# Designing a nanobody against a YbaB/EbfC family protein

The target is a YbaB/EbfC family DNA-binding protein from Nocardiaceae.

Target sequence: MAVSFEDPGQAADQLANWAEDLQRKAQRYQGLHGRMAGLTVTETSDDNRVTVTVDNTGVPTDIRLAEQTRGMDPSAVAAELMSCLRKAQATLRREVTSMVQDTVGDDDAGAAIINQYAERFPNPEEAQEDSDKPKGPVDEDEYYRRDSWLQ

Starting nanobody, numbered sequentially along the chain: EVQLQASGGGLVQAGGSLRLSCAASGRTLNIYVTAWFRQAPGKEREFVTAIRWSDGSTSYTDSVKGRFTISRDNAKNTVYLEMNSLKPEDTAVYYCATSATVISPGNPGEEAYNYWGQGTQVTVSS

Modelled complex:
């Protein structure tokens, strides 16, 4: 290495390079934050009877029920709504992952954002992986009423 | 803002094939779903197909399922529509459109799309 920190001019150059790098990283993360803040996701259920819109935090901001829901049991409508909401949240997670990778690449801070969304919005398959038998009350209502949409 | 350029139209015999392209330029990081719509003479513009850029998920109107294939090239910011087994009723001006919000590719509404190309004419002779 031809550069030494004992030289005041070389030390000043190193500090300037670090400041420039920090500024470039800050600009990329500011751009990412703006894109994420504007992100909304709209998904429909498999039968197109329910439509859910979520904001960038996964909070539902709009729910629409098609005329076809008029003849459904309320519990079936509620189940389809929850399935659609989880679908929208899974899509949000996927879009955030793509956005982070495109904007900041494989940065540790970027990975932390991706993991935060993954923890909040697990895919149905990941939720099933965490099904280490919790010792909850074992009653037949819970056991036999497990909805396949969860799996 | 995003600009869309649709190309690849032309005259083709029934049973033939065409490939349409929709190239996006400008702020392409803000596009999430690209769709093709078409408008036949004397008819309302209708949804044909769409693709979501992030995961490649697609939707097709029933009349084109099995004959049309939408695809994307993220590196070129371009969406393609491969049209096979063309019929005279496929004759229309084909428009590409893109959404600046993440919508379902199955959303057929024109109001969900923010940016529109000029269109390319497809004519299928019998």
């Amino acid at each position: 290495m031809a550069v030494s920190f004992e030289d005041p001019g070389q030390a000043a150059d190193q500090l300037a390079n670090w400041a420039e790098d920090l500024q470039r990283k800050a600009q990329r993360y500011q751009g990412l934050h703006g894109r994420m803040a504007g992100l909304t996701v709209t998904e429909t259920s498999d039968d197109n009877r329910v439509t859910v819109t979520v904001d960038n935090t996964g909070v539902p901001t709009d729910i629409r029920l098609a005329e076809q829901t008029r003849g459904m049991d309320p519990s079936a409508v509620a189940a389809e709504l929850m399935s659609c909401l989880r679908k929208a949240q899974a899509t949000l997670r996927r879009e955030v992952t793509s956005m982070v990778q495109d904007t900041v690449g494989d940065d540790d801070a970027g990975a932390a954002i991706i993991n935060q969304y993954a923890e909040r919005f697990p895919n149905p398959e990941e939720a099933q992986e965490d099904s280490d038998k919790p010792k909850g009350p074992v009653d037949e209502d819970e056991y036999y009423r497990r909805d396949s949409w969860l799996q | 803002e995003v600009q869309l350029q649709a190309s690849g139209g032309g005259l083709v015999q029934a049973g033939g094939s065409l490939r349409l392209s929709c190239a996006a330029s400008g702020r392409t990081l803000n596009i999430y779903v690209t769709a093709w719509f078409r408008q036949a003479p004397g008819k309302e513009r209708e949804f044909v197909t769409a693709i979501r850029w992030s995961d490649g998920s697609t939707s097709y109107t029933d009349s084109v399922k099995g004959r049309f294939t939408i695809s994307r090239d993220n590196a070129k910011n371009t969406v393609y529509l491969e049209m096979n087994s063309l019929k005279p009723e496929d004759t229309a001006v084909y428009y590409c459109a893109t959404s600046a919000t993440v919508i379902s590719p199955g959303n057929p509404g024109e109001e969900a799309y923010n940016y529109w190309g000029q269109g390319t004419q497809v004519t299928v002779s019998s």

Every structure and every effect on binding described here is computed by a prediction model, not measured in a laboratory.

Step 1. The consequence of Tyr32Leu is weaker predicted binding. In the starting design, Tyr32 in the binder's CDR1 loop rests against the target's Leu39 and Met99. With leucine there, the model cannot place the nanobody reliably. Leucine is also hydrophobic, so this patch may need the reach and broad face of the aromatic ring. The starting design remains the incumbent, the best so far.

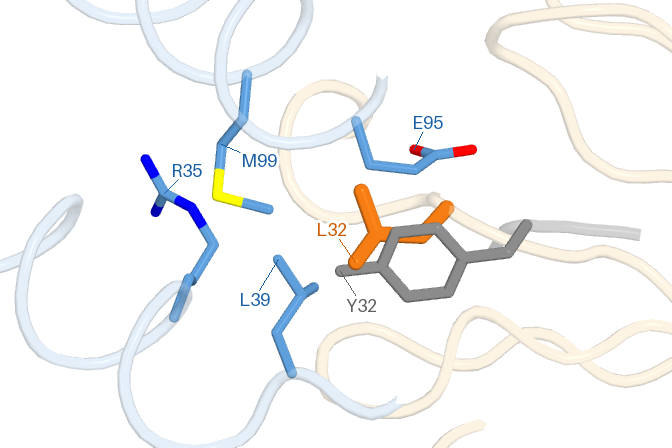
Tyr32Leu, with the old side chain in gray, the new one in orange, and target residues Arg35, Leu39, Glu95 and Met99 in blue. Dashes in these pictures mark polar contacts in a single prediction; a bond that most other predictions lack is treated as absent in the text.

Step 2. Carrying Asp55Arg, the modelled complex appears less stable than the incumbent. Asp55 in CDR2 lies against the target's Arg94 and forms a salt bridge with it, whereas the variant has no dependable binding position. Replacing an attractive charge pair with two positive side chains is the likely cause. Aspartate stays.

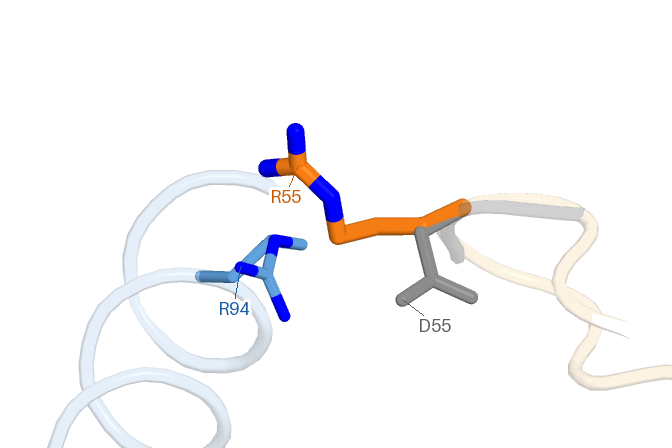
Asp55Arg beside target Arg94, with the variant laid onto the earlier design's pose.

Step 3. Consider Arg52Asp with Asp55Ser, a pair that worsens predicted binding. In the incumbent, these CDR2 residues form salt bridges, Arg52 with target Glu43 and Asp55 with target Arg94. The substitutions reverse one charge and remove the other, and the nanobody's placement becomes uncertain. Lost charge complementarity is a plausible reason, though the effect cannot be divided between the two. Neither is kept.

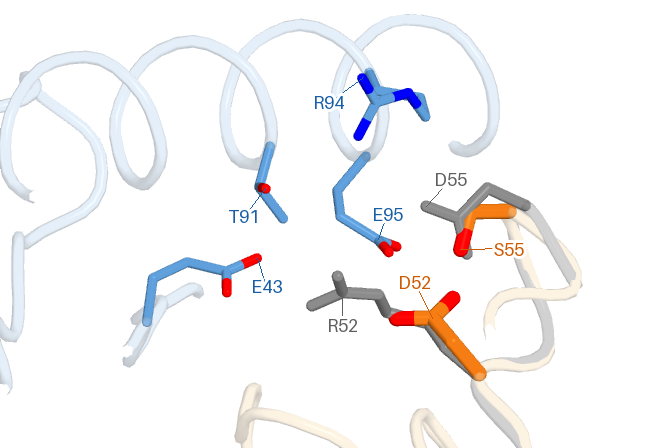
Arg52Asp and Asp55Ser laid onto the earlier design's pose, with target Glu43, Thr91, Arg94 and Glu95.

Step 4. Making Leu29Phe and Gly106Asn together leaves predicted binding about the same. Binder position 29, in CDR1, keeps its backbone hydrogen bond to target Arg35, and the new ring also leans on that arginine. In CDR3, Gly106 has no consistent partner, while asparagine just grazes target Asn48. The added contact brings no clear net benefit, so the incumbent stands.

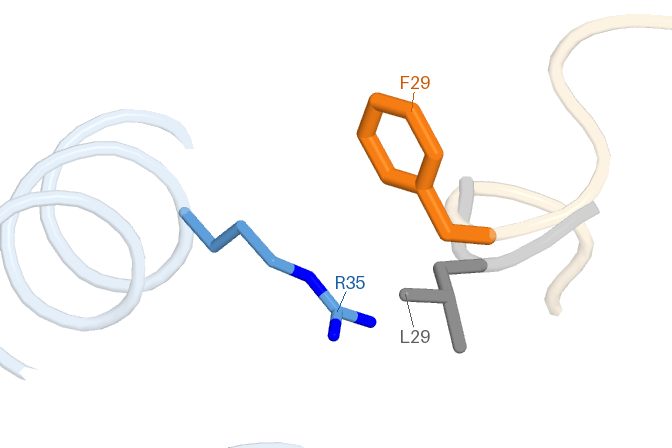
Leu29Phe beside target Arg35.

Step 5. With Thr101Leu, the complex is predicted to be less stable than the incumbent. Thr101 in CDR3 only brushes target Thr40, yet the leucine variant finds no convincing fit and is dropped. So light a contact does not explain the loss. One possibility is that a bulky, wholly nonpolar side chain suits these polar surroundings poorly.

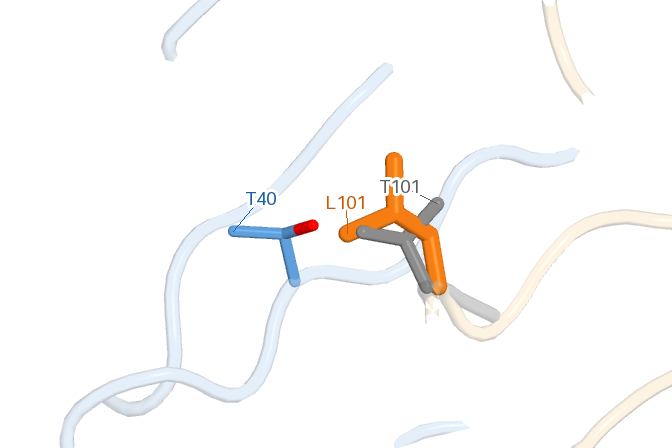
Thr101Leu next to target Thr40.

Step 6. Consider Asn107Ile, which improves predicted binding. Asn107 in CDR3 makes no lasting contact with the target, but isoleucine settles against target Thr44, whose methyl group offers a small nonpolar surface. The binder's Ser104 also gains packing against target Glu43. The benefit may come from the new contact or from better seating of the loop as a whole. This variant becomes the incumbent.

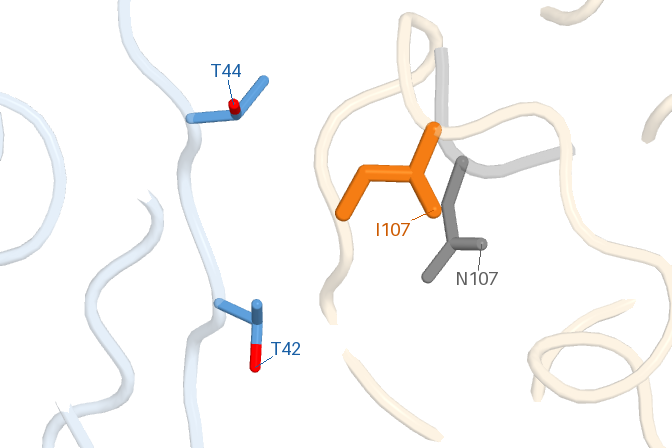
Asn107Ile with target Thr42 and Thr44.

Step 7. The consequence of Ser104Val is much weaker predicted binding. Ser104 in CDR3 hydrogen-bonds backbone to backbone with Thr42, on a target strand, and sits against the neighbouring Glu43. Valine could in principle make the same backbone bond, but no reliable complex emerges. Its branched side chain may crowd the strand, or the serine hydroxyl may matter beside the charged glutamate. Serine is retained.

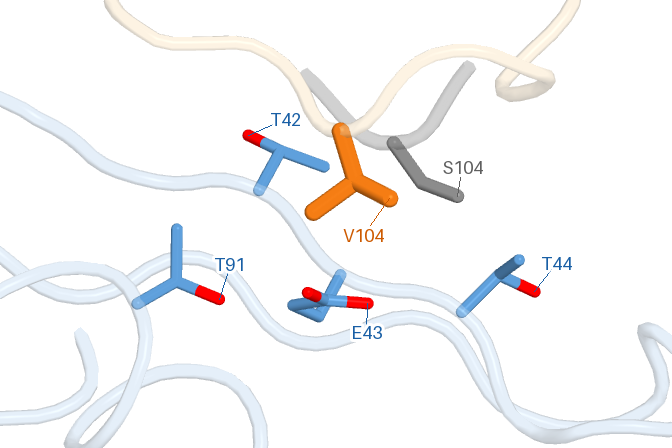
Ser104Val among target Thr42, Glu43, Thr44 and Thr91.

Step 8. Carrying Thr101Gln, the modelled complex appears more stable than the incumbent. Where threonine hardly reaches target Thr40, glutamine hydrogen-bonds to that residue and to the target backbone at Gly38 and Thr40. A longer side chain with a polar tip seems to suit this loop, which would also fit the poor showing of leucine. Gln101 joins Ile107 in the incumbent.

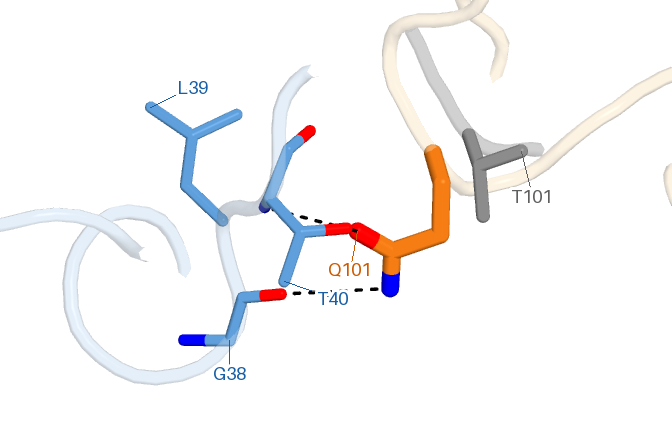
Thr101Gln alongside target Gly38, Leu39 and Thr40.

Step 9. Consider Asp55Asn with Val102Met, which together sharply worsen predicted binding. The incumbent's Asp55 pairs with target Arg94. Its Val102, in CDR3, makes backbone hydrogen bonds with target Thr40 and Thr42 while nestling against Val41 and Glu95. The variant cannot be positioned with confidence. Asparagine lacks the charge for a salt bridge, and methionine may be too long for valine's place, but either or both could be responsible. Both are discarded.

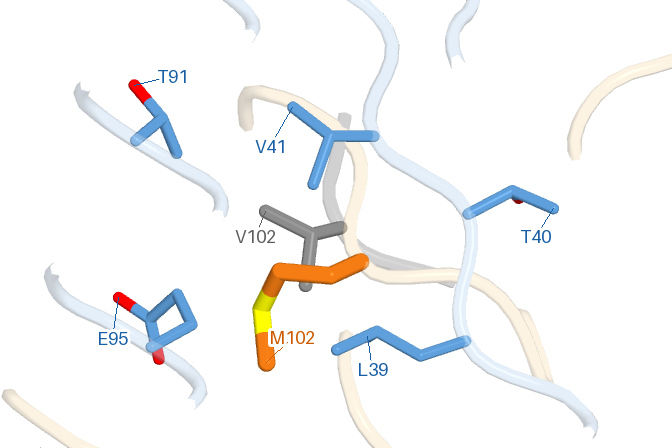
Val102Met with target Leu39, Thr40, Val41, Thr91 and Glu95.

Step 10. The result of Gly106Tyr is roughly unchanged predicted binding. In the current incumbent, the backbone of Gly106 hydrogen-bonds to target Asn48. Tyrosine trades that bond for glancing contacts with target Thr44 and Asn48. Together with the earlier asparagine variant, this suggests a tolerant position where extra bulk earns little. Glycine stays.

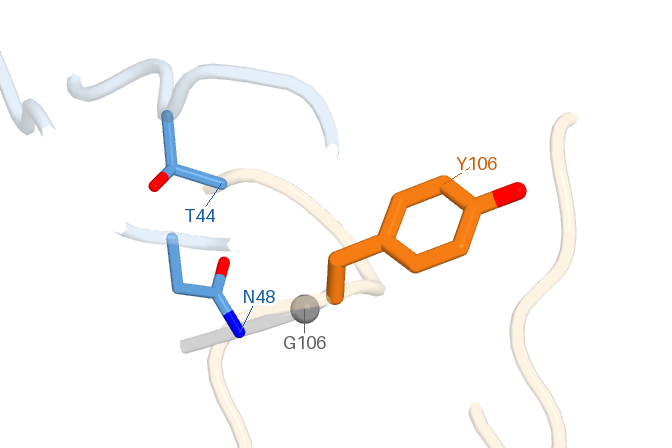
Gly106Tyr near target Thr44 and Asn48.

Step 11. With Val102Gly, the modelled complex appears far less stable than the incumbent. The backbone hydrogen bonds to target Thr40 and Thr42 survive, but the packing against Val41 and Glu95 disappears with the side chain. Backbone pairing alone therefore seems insufficient. Valine probably helps both by filling space and by favoring an extended backbone, which flexible glycine does not. The substitution is set aside.

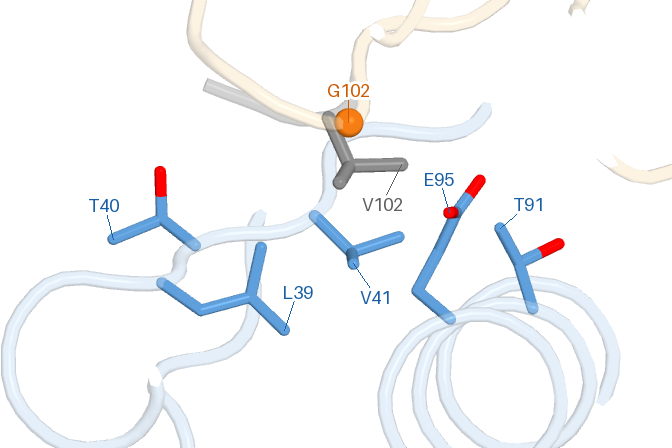
Val102Gly with target Leu39, Thr40, Val41, Thr91 and Glu95.

Step 12. Consider Leu29Glu with Ile103Tyr, a combination that greatly worsens predicted binding. Binder position 29 loses its backbone hydrogen bond to target Arg35 and now only skims it. In CDR3, Tyr103 presses on target Thr42, which isoleucine scarcely met. The nanobody shifts, and its Ser104 exchanges packing on target Glu43 for hydrogen bonds to Glu43, Thr91 and the backbone of Thr44. Meanwhile, binder Arg52 and Asp55 lose their salt bridges to target Glu43 and Arg94. The new bonds apparently cannot make up for these losses, though which substitution drives the shift is unknown. The incumbent is unchanged.

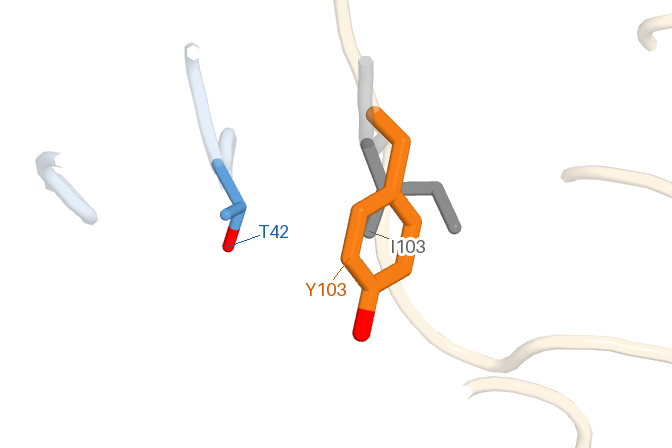
Ile103Tyr beside target Thr42.

Step 13. The consequence of Ser54Phe is weaker predicted binding. Ser54 in CDR2 hydrogen-bonds to Glu95 on a target helix. Phenylalanine gives up that bond and lies across target Thr91, Arg94 and Glu95, while binder Tyr32 also gains contact with Glu95. Covering charged groups with a ring that cannot replace the hydrogen bond probably costs more than the packing returns. Serine stays.

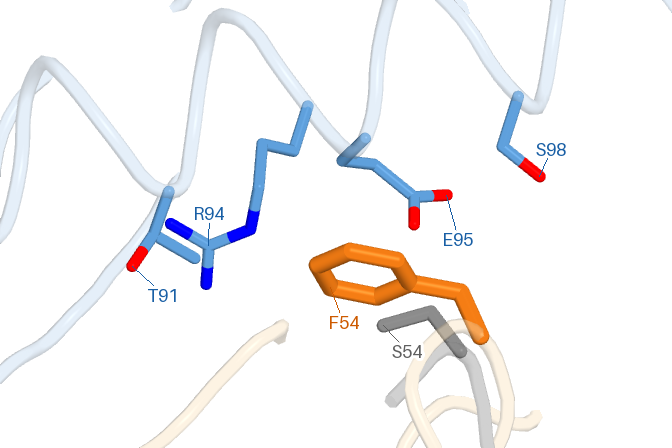
Ser54Phe with target Thr91, Arg94, Glu95 and Ser98.

Step 14. Carrying Glu111Gln, the modelled complex appears about as stable as the incumbent. Neither residue at this CDR3 position makes a persistent contact with the target, so the charge seems to matter little. The nanobody does move, and its Ile107 comes away from target Thr44, which suggests that this contact is not the whole explanation for step 6. The substitution is not carried forward.

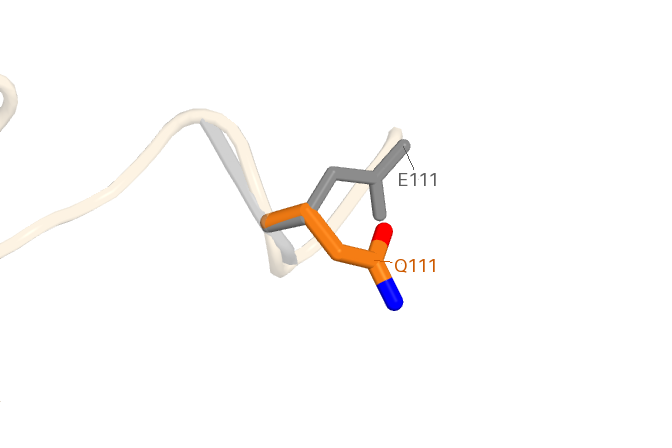
Glu111Gln, with the old binder laid onto the new pose and no target residue close enough to draw.

Step 15. Consider Gln101Lys with Gly109Asn, which together improve predicted binding. Lysine gives up glutamine's hydrogen bonds to target Gly38 and Thr40, keeping only a faint touch on Thr40. Position 109, also in CDR3, has no regular target partner before or after. Elsewhere, binder Arg52 gains a hydrogen bond to target Thr91. The local contacts do not explain the improvement, and neither substitution can be credited alone. Both enter the incumbent.

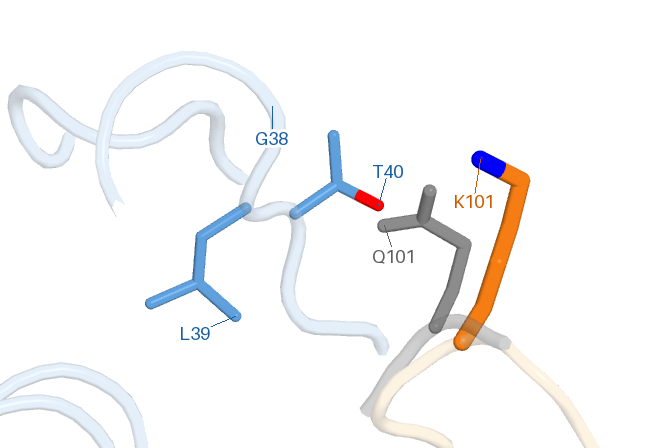
Gln101Lys alongside target Gly38, Leu39 and Thr40.

The best design overall is the one from step 15, which differs from the start by Thr101Lys, Asn107Ile and Gly109Asn. It is predicted to bind far better than the starting nanobody, with moderate confidence in the modelled interface.

Final sequence: EVQLQASGGGLVQAGGSLRLSCAASGRTLNIYVTAWFRQAPGKEREFVTAIRWSDGSTSYTDSVKGRFTISRDNAKNTVYLEMNSLKPEDTAVYYCATSAKVISPGIPNEEAYNYWGQGTQVTVSS

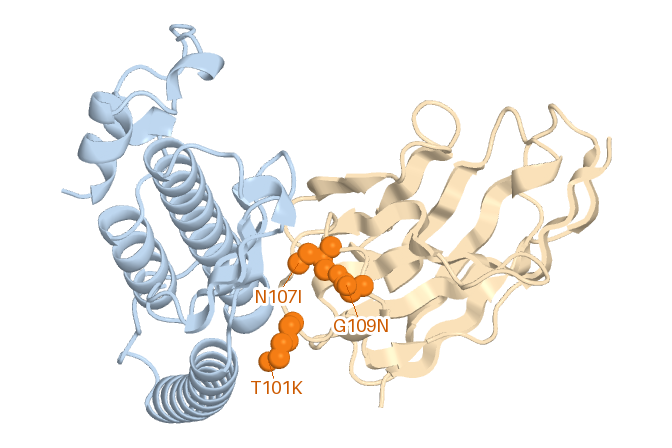
The whole final complex, with the target in pale blue, the binder in pale orange and the side chains that differ from the start as orange spheres.

So what does this target want from a binder? The predictions favor a CDR3 that pairs its backbone with the target strand at Thr42. Compact, hydrophobic valine at binder position 102 fits against target Val41 and Glu95, and small, polar serine at 104 sits beside Glu43. In CDR2, they favor matched polar partners: positive Arg52 for target Glu43, negative Asp55 for target Arg94, and Ser54 hydrogen-bonding to target Glu95. In CDR1, aromatic Tyr32 covers target Met99, while position 29 holds target Arg35 through its backbone.

The predicted gains come from CDR3 positions that start with little or no contact. They favor isoleucine at 107 and a long side chain with a polar or charged tip at 101, although lysine is tested only alongside Asn109. The changes tried at 106 and 111 make little difference. The predictions argue against leucine at 32 or 101, removing the side chain at 102, putting larger hydrophobic residues in place of Ser54 or Ser104, and changes that break the CDR2 salt bridges, even when new contacts form elsewhere.